# Building an Antibody Interface on a MerR-Type Domain

Let's begin with the two sequences.

Target, the HTH merR-type domain-containing protein from Variovorax: MQHSEAQRQRITTALTSSRVATHQKLRPNGASTLCGVSKATLLRWEKQREDFPKPARPTPRVTLYDRDRLLAFIEAVQGVPA

Starting binder, an antibody Fv with heavy and light variable domains: VH: QVQLQESGPGLVKPSETLSLTCTVSGGSIRRVFQSWGWIRQPPGKGLEWIGSINFEAGPNYNPSLKSRVTISVDTSKNQFSLKMNSMTAADTAVYYCARLRLIVLRGRGRSYGIIIDYWGQGTLVTVSS VL: QSALTQPPSVSGAPGQRVAISCTGSSANIGDLIYVHWYQQLPRTAPKLLIYGNDKRLSGVPDRFSGSQSGTSASLVITGLQPEDEADYFCQSFDDDNLILVFGTGTKVTVL

The predicted pose of the binder on its target:
């Protein structure tokens, strides 16, 4: 079965939509880059700040931060520019 | 208010390493949600982002330049720096240091942008023998 | 290779309207990727003018406005003034590849 170029493009678009949903989860390096802090600071915030969004740990070796919740945290903590 | 000032040599020989320093005053380089960057502009041409650094999260480089660029921070002096190896005539440009800031944006959902809200005066670096 | 495309120059008489386009790809302009605009007066560093497609910084006259649709953005200057003669750059951030991307720049000339 052969697909036209338009059909291949539609299939590719559907797959990239799935990747947009995956982009809502950040591993520690991505969260560190987004927040501009070390991974150790992310762990410290998790323990010390009640307003810091708790990451998901689907396994003991995997930590996932919610991108939208991190952005909400950043927005809440960000001061007004001087 | 934050001020940035570039310093370093204005003339570099081909194949040598450019070394520039940016001194930050009126604010601390040790801030979350901020990065400190280098941007260049060849005479009469457009702007190119070289890279940026956050004091804790580390550097982020333009992939096209990454092999020859190092950006570092000295928090005790409130400074950050640029080293660029293997300079050629194509690297002749005004070099700006800058503050990059994450801002949260609202549209069709929560997102963010990276803006440059403070720029140094710029320093011309000429690569010539 | 990641540059946003702008016309090299636009011109207008005082009081007229000029528009500067900024064209990219889905990788660097889109619904989740916002455009910011900088003004660079002669012999000076650029300064931020508009961020988030359409938000003016404090002190920026309301004759400057921005918009975004699809993979393109636009900066419009109405009531063009002699002091608006400058270079204008758009900028976005590709958060997939962590690349800060500038437009090619547009010189605005006031006739």
């Amino acid at each position: 079965m052969q697909h036209s170029e338009a059909q291949r493009q539609r299939i590719t678009t559907a797959l990239t939509s799935s990747r947009v949903a995956t982009h809502q989860k950040l591993r520690p390096n991505g969260a560190s880059t987004l927040c501009g802090v070390s991974k150790a600071t992310l762990l410290r915030w998790e323990k010390q700040r009640e307003d810091f969004p708790k990451p998901a740990r689907p396994t003991p070796r995997v930590t996932l931060y919610d991108r939208d919740r991190l952005l909400a945290f950043i927005e809440a903590v960000q001061g007004v520019p001087a | 208010q934050v001020q940035l000032q570039e310093s370093g040599p204005g003339l570099v020989k081909p194949s040598e390493t450019l070394s520039l320093t940016c001194t930050v005053s009126g604010g601390s380089i040790r801030r979350v949600f901020q990065s400190w960057g280098w941007i260049r502009q060849p005479p009469g041409k457009g702007l190119e982002w070289i890279g940026s650094i956050n004091f804790e999260a580390g550097p982020n480089y333009n992939p096209s330049l990454k092999s020859r660029v190092t950006i570092s921070v000295d928090t005790s002096k409130n400074q950050f720096s640029l080293k660029m190896n293997s300079m050629t005539a194509a690297d002749t440009a005004v070099y700006y240091c800058a503050r990059l800031r994450l801002i949260v944006l609202r549209g069709r959902g929560r997102s963010y942008g990276i803006i440059i809200d403070y720029w140094g005066q710029g320093t011309l670096v000429t690569v010539s023998s | 290779q990641s540059a946003l495309t702008q016309p090299p120059s636009v011109s207008g008489a005082p009081g007229q309207r000029v528009a500067i386009s900024c064209t990219g790809s889905s990788a660097n302009i889109g619904d989740l990727i916002y455009v910011h605009w900088y003004q660079q007066l002669p012999r000076t560093a650029p300064k931020l003018l508009i961020y988030g497609n359409d938000k003016r910084l404090s002190g920026v006259p309301d004759r400057f406005s921005g918009s975004q649709s699809g993979t393109s953005a636009s900066l419009v200057i109405t009531g063009l003034q002699p002091e608006d003669e400058a270079d204008y750059f758009c900028q976005s951030f590709d958060d997939d590849n962590l690349i800060l991307v500038f437009g090619t720049g547009t010189k605005v000339t006031v006739l």

The interface structures and the binding rankings discussed here all came from computer prediction; none were measured in a laboratory.

MerR-type domains are best known as DNA-binding parts of transcription regulators. The surface of interest combined helical residues, among them Leu34, Trp45, Arg67, Leu71, Phe73 and Glu75, with loop residues around Gly36 to Ser38 and Gly79 to Ala82. It therefore offered greasy patches, charged groups and exposed backbone.

Binder residues carry the prefix H: or L: for heavy or light chain, counted sequentially along each chain. Residues without a prefix belong to the target. The starting design had no reliably predicted placement on the target, so its contacts could not be read.

## Heavy-chain loops H2 and H3

The first variant was H:E56D + H:A57G, two neighbouring mutations in H2. Asp kept Glu's negative charge on a shorter side chain, while Gly removed Ala's methyl group. What the old residues touched was unknown. Predicted binding was essentially unchanged, and the starting design was kept. There was still no dependable placement, so the contacts could not explain the result.

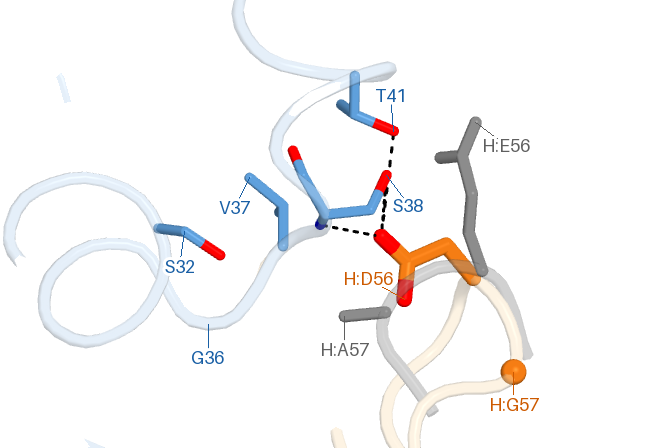
H:E56D + H:A57G beside target residues Ser32, Gly36, Val37, Ser38 and Thr41; old side chains are gray, new ones orange and target residues blue. Dashes in these pictures mark polar contacts in a single prediction; a bond that most other predictions lack is treated as absent in the text.

Next came H:N54I in H2 + H:S111K in H3. One mutation exchanged a polar side chain for a greasy one; the other put a long positive chain in place of a small hydroxyl. Again, the old contacts were unresolved. The variant ranked about level with the starting design, which stayed in place. The interface remained unresolved too, leaving no structural reason to offer.

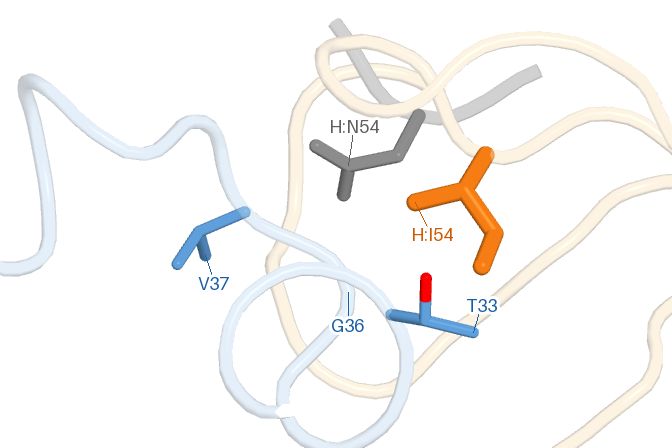
H:N54I beside target residues Thr33, Gly36 and Val37.

The third variant, H:I103P + H:S111F, changed H3 twice. Pro is a rigid residue, and Phe is far bulkier than Ser. Neither original residue had a readable contact. This pair was predicted to impair binding, so the starting design still stood. Pro may have restricted the loop, but without a trustworthy pose that is only a possibility, and the two mutations could not be separated.

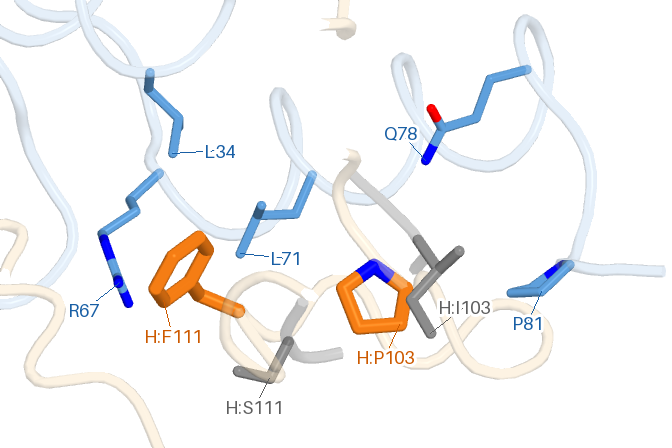
H:S111F and H:I103P beside target residues Leu34, Arg67, Leu71, Gln78 and Pro81.

## Light-chain loop L3, then H3 and H1

Attention moved to the light chain with L:L98H, in L3. It replaced a greasy side chain with a polar aromatic ring, at a position whose earlier contacts were unknown. The variant ranked better than the starting design and became the best design so far. Now there was an interface to read, although L:His98 itself made only slight contact with Thr33. That touch seemed too small to explain the gain.

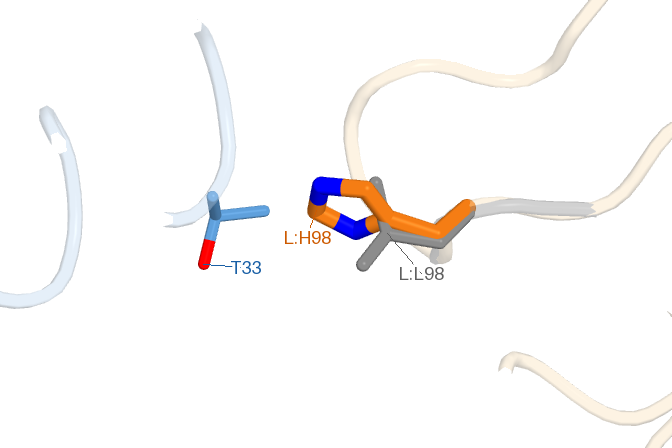
L:L98H beside target residue Thr33, with the old binder laid onto the new pose.

With contacts visible, H:I103V trimmed a greasy H3 side chain that rested against Pro81. It brought a predicted gain and was carried forward. H:Val103 still packed against Pro81. Elsewhere, H:Arg101 gained a hydrogen bond to Gln78, while L:Asp95 lost its salt bridge with Arg67. The smaller side chain perhaps suited this spot while staying hydrophobic.

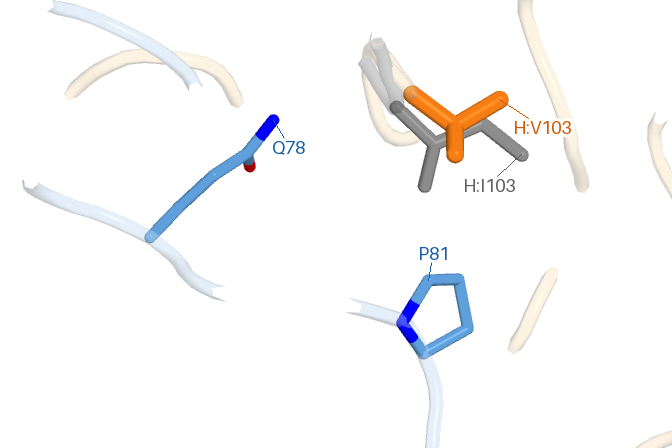
H:I103V beside target residues Gln78 and Pro81.

Then came H:F33Y in H1 + H:V103F in H3. H:Phe33 sat among Cys35, Trp45, Phe73, Ile74, Val77 and Gln78; H:Val103 lay against Pro81. Tyr would add a hydroxyl to the first ring, and Phe would enlarge the second side chain. Predicted affinity was far lower, so the mutations were dropped. The model no longer gave a reliable placement. An added polar group in greasy surroundings, extra bulk at 103, or both may have been responsible.

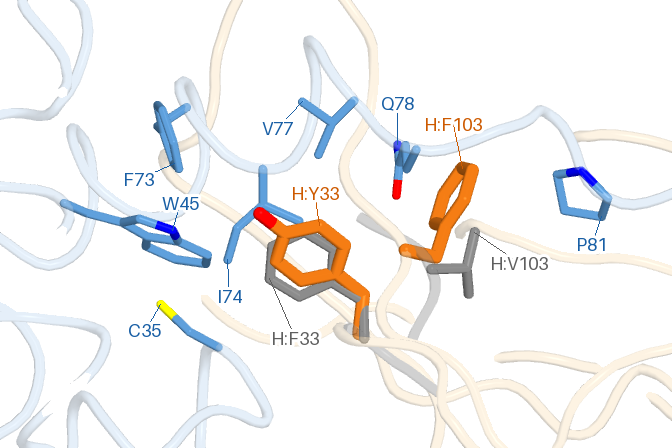
H:F33Y and H:V103F beside target residues Cys35, Trp45, Phe73, Ile74, Val77, Gln78 and Pro81.

## The H2 acid and the H3 arginines

In the best design so far, H:Glu56 in H2 packed against Val37 and Ser38. It also hydrogen-bonded to the side chains of Ser38 and Thr41 and to Ser38's backbone. H:E56Y replaced that acid with a large aromatic residue. The variant ranked worse and was set aside. H:Tyr56 only grazed Gly36 and Val37, though H:Arg101 newly packed on Gln78. The likely cost was the acid's set of polar contacts.

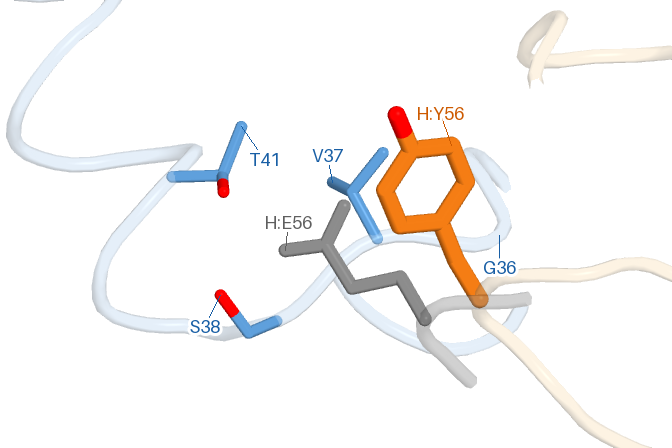
H:E56Y beside target residues Gly36, Val37, Ser38 and Thr41.

The next variant paired H:R101Q in H3 with L:L32F in L1. H:Arg101 hydrogen-bonded to Gln78 and to Gly79's backbone, and packed against Pro81; L:Leu32 had no steady target contact. Predicted binding was reduced, and the best design so far did not change. H:Gln101 kept only a light touch on Gln78, while L:Phe32 packed on Val20. H:Phe33 also lost its packing on Trp45 and Phe73. Gln's shorter, uncharged side chain may have been a poor stand-in for Arg, but the second mutation clouds that reading.

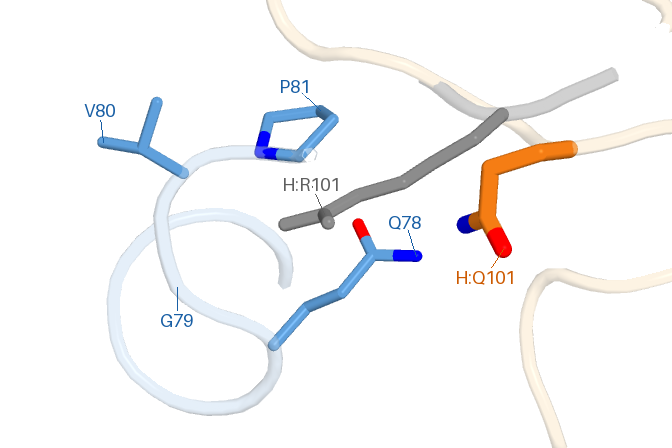
H:R101Q beside target residues Gln78, Gly79, Val80 and Pro81.

Another arginine was tested in H:R110Y + H:I115M, both in H3. H:Arg110 packed on Asp68, Leu71 and Ala72, formed salt bridges with Asp68 and Glu75, and made a backbone hydrogen bond to Arg67. H:Ile115 packed on Pro81. The pair left predicted binding unchanged and was not adopted. H:Tyr110 lost the salt bridges but still packed on Asp68 and Leu71, kept the backbone bond to Arg67, and hydrogen-bonded to Ala72's backbone. H:Met115 held on to Pro81. Tyr's ring and hydroxyl may have made up for the missing charge.

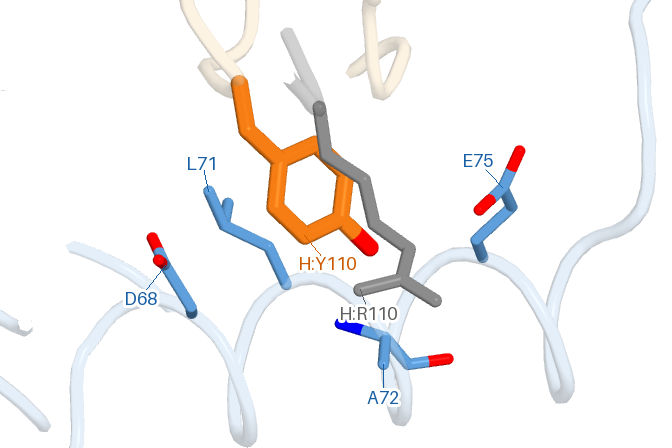
H:R110Y beside target residues Asp68, Leu71, Ala72 and Glu75.

## Light-chain loop L2, then H3 and H2

L:L57Y changed a residue in L2 that made only marginal contact with Ala82. Tyr offered a larger, aromatic surface. Yet the variant ranked about the same, and the best design so far was retained. L:Tyr57 did pack on Ala82, but L:Ile33 lost packing on Arg19 and L:Asp96 lost its salt bridge there. The new contact may have been offset by those losses.

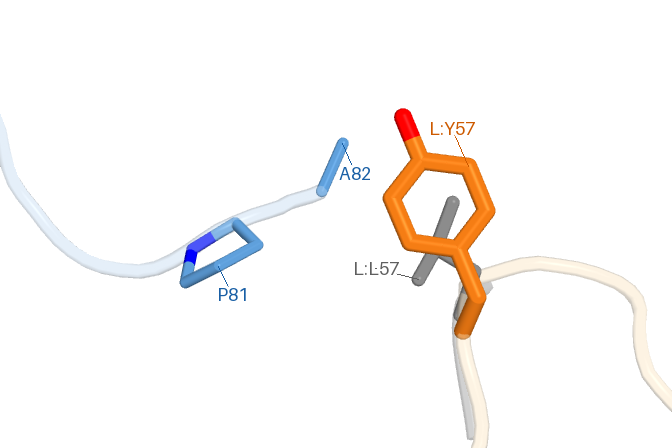
L:L57Y beside target residues Pro81 and Ala82.

Position 101 returned in H:R101H + L:D96T, spanning H3 and L3. The original H:Arg101 reached Gln78, Gly79's backbone and Pro81, while L:Asp96 formed a salt bridge with Arg19. The pair was a predicted loss and went no further. H:His101 barely met Gln78, and L:Thr96 had no steady contact. L:Asp95 regained a salt bridge with Arg67, but H:Phe33, H:Leu102 and H:Val104 each lost some packing. Replacing L:Asp96 removed a negative charge facing a positive residue, a plausible part of the cost; the share due to either mutation is unknown.

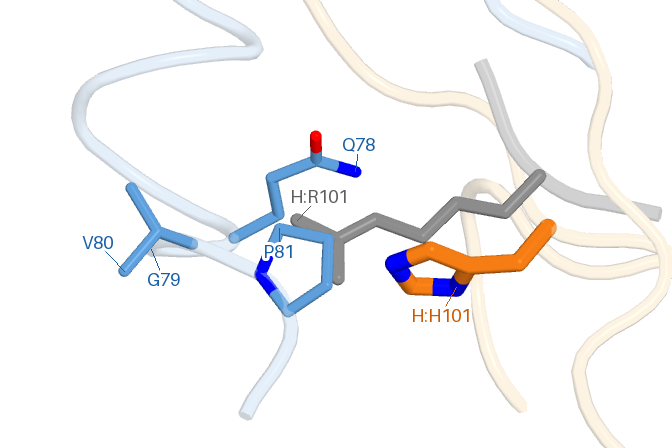
H:R101H beside target residues Gln78, Gly79, Val80 and Pro81.

H:E56S revisited the H2 acid that packed on Val37 and Ser38 and hydrogen-bonded to Ser38 and Thr41. Ser was smaller and neutral, but still polar. The mutation was predicted to impair binding and was left out. H:Ser56 kept the hydrogen bond to Ser38's backbone, but not the other contacts. Its short side chain probably could not replace all that Glu supplied.

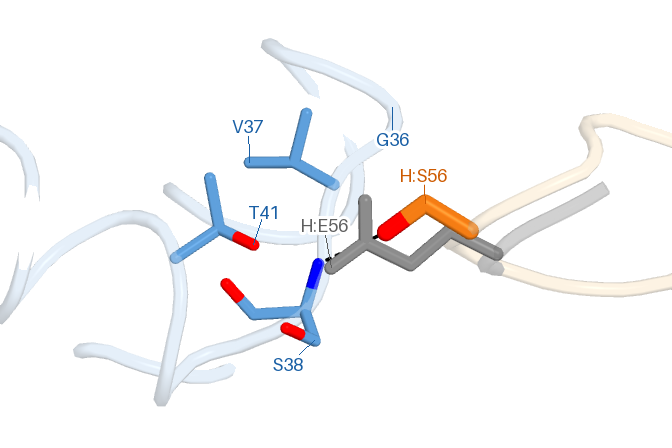
H:E56S beside target residues Gly36, Val37, Ser38 and Thr41.

## The hydrophobic stretch of H3

H:Leu102 packed on Ile74, and its backbone hydrogen-bonded to Gln78. H:L102S exchanged the greasy side chain for a small polar one. Predicted affinity fell sharply, and the mutation was rejected. The model lost its reliable placement altogether. As this was a single change, the loss could be assigned to position 102, probably because Ser gave up hydrophobic contact.

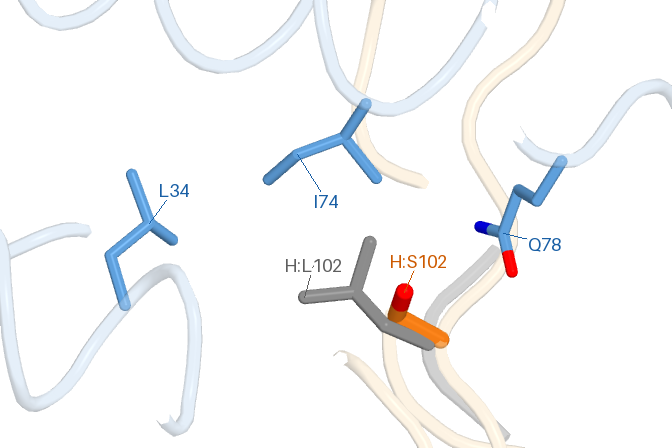
H:L102S beside target residues Leu34, Ile74 and Gln78, with the variant laid onto the earlier design's pose.

Two residues along, H:Val104 packed on Leu71, Ile74 and Glu75. H:V104I made that side chain slightly larger without changing its greasy character. Predicted binding held level, so Val stayed. H:Ile104 kept all three contacts, and H:Arg101 gained packing on Gln78. The similar chemistry of Val and Ile fits this neutral result.

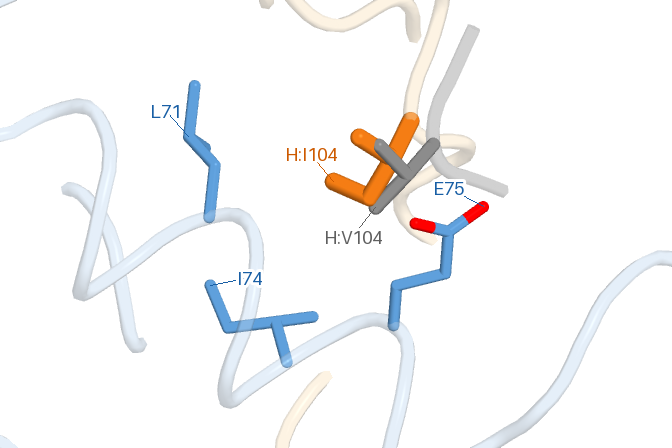
H:V104I beside target residues Leu71, Ile74 and Glu75.

## H2 beside Thr33, and the charged side of H3

The next pair was H:N60F in H2 + H:S111T in H3. H:Asn60 had no steady target contact, and H:Ser111 lightly touched Arg67 and Leu71. The variant ranked better and became the best design so far. H:Phe60 packed on Thr33, while H:Thr111 hydrogen-bonded to Arg67. H:Asn54, H:Arg101 and H:Leu102 also gained packing, on Gly36, Gln78 and Leu71 respectively. Phe's larger surface and Thr's retained hydroxyl both fit the result, but their contributions remained entangled.

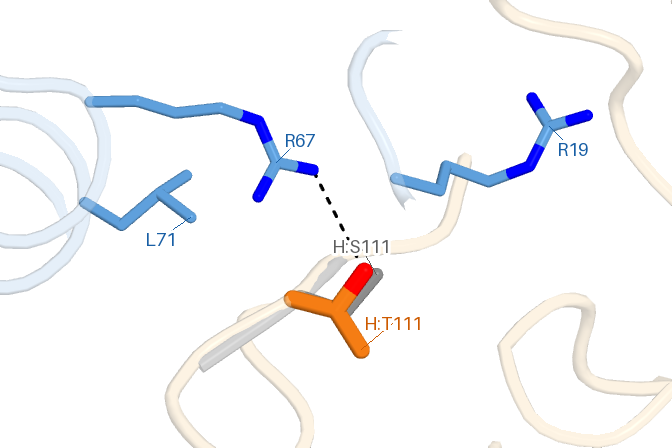
H:S111T beside target residues Arg19, Arg67 and Leu71.

H:R106H in H3 was then combined with L:Y51F in the light-chain framework. H:Arg106 formed a salt bridge with Glu75, and L:Tyr51 packed on Pro81. The result was a large predicted loss, and neither mutation was carried forward. The whole pose shifted. H:His106 packed on Leu71, Ala72 and Glu75 and made a backbone hydrogen bond to Glu75, but the salt bridge was gone. L:Phe51 still packed on Pro81. Weaker positive charge on His is one plausible cause, though the pairing prevents a firm assignment.

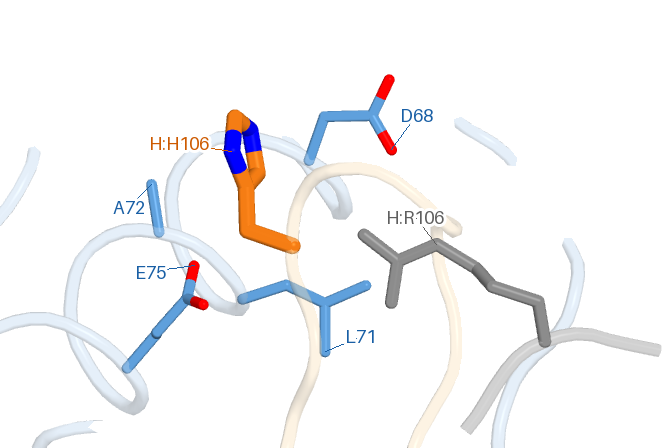
H:R106H beside target residues Asp68, Leu71, Ala72 and Glu75, with the old binder laid onto the new pose.

## Loops H1 and H2 around Trp45 and Gly36

H:V32P in H1 was joined with H:N54F in H2. H:Val32 packed on Val37 and Trp45; H:Asn54 packed on Gly36 and hydrogen-bonded to its backbone. The pair was predicted to improve binding and was carried forward. H:Pro32 kept Trp45 but lost Val37. H:Phe54 packed on Thr33 and Gly36, giving up the hydrogen bond. H:Phe33 gained a backbone-to-backbone hydrogen bond with Cys35, while H:Ala57 lost its packing on Gly36. Phe's broader hydrophobic surface may have helped, but the two mutations were not tested apart.

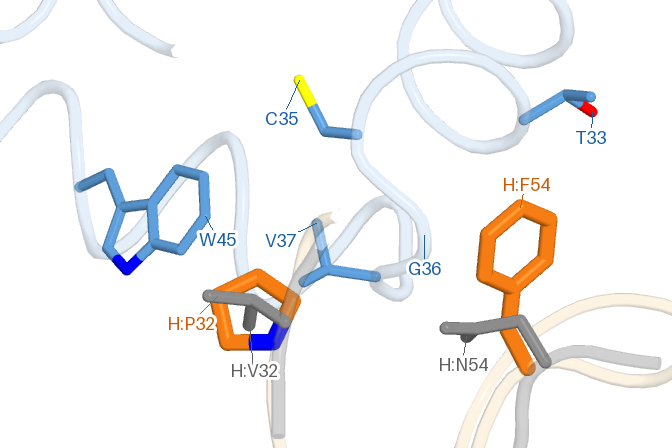
H:V32P and H:N54F beside target residues Thr33, Cys35, Gly36, Val37 and Trp45.

## The best design overall

That variant was the overall best, ranking far better than the starting design. It carried L:L98H, H:I103V, H:N60F, H:S111T, H:V32P and H:N54F.

Final binder: VH: QVQLQESGPGLVKPSETLSLTCTVSGGSIRRPFQSWGWIRQPPGKGLEWIGSIFFEAGPFYNPSLKSRVTISVDTSKNQFSLKMNSMTAADTAVYYCARLRLVVLRGRGRTYGIIIDYWGQGTLVTVSS VL: QSALTQPPSVSGAPGQRVAISCTGSSANIGDLIYVHWYQQLPRTAPKLLIYGNDKRLSGVPDRFSGSQSGTSASLVITGLQPEDEADYFCQSFDDDNHILVFGTGTKVTVL

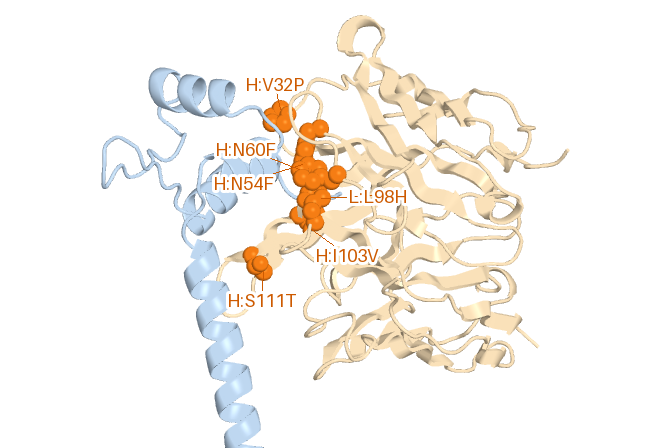
The whole final complex, with the target pale blue, the binder pale orange, and side chains that differ from the start shown as orange spheres.

## What this target wants from a binder

The predictions favored a greasy core flanked by well-matched polar and charged contacts. H:Leu102 had the clearest support: it met Leu34, Leu71 and Ile74 in the final model, and Ser there was costly. H:Phe33 filled the surroundings of Trp45 and Phe73, but the case against Tyr is less certain because position 103 changed too. At 103, Val facing Pro81 was favored over Ile; Pro and Phe appeared only in losing pairs. At 104, Val and Ile served equally well.

In H2, Glu at 56 is worth keeping near Ser38 and Thr41. Tyr and Ser both ranked worse; Asp was neutral alongside H:A57G, but only before the interface could be read. Phe at 54 and 60 offered hydrophobic contact around Thr33, with the caution that each arrived with another mutation.

For charge, the predictions favored Arg at 101 near Gln78 and Gly79, Arg at 106 facing Glu75, and Asp at L:96 facing Arg19, though every replacement there was tested in a pair. H:Arg110 was more replaceable, since Tyr held level alongside H:I115M. Thr at 111 suited Arg67 in a winning pair, whereas Phe there belonged to a losing one.

The things to avoid, then, are a small polar residue at H:102, losing the acid at H:56, and casually trading away the arginines at H:101 and H:106. A new contact alone is no guarantee either: L:Tyr57 gained one without a predicted benefit.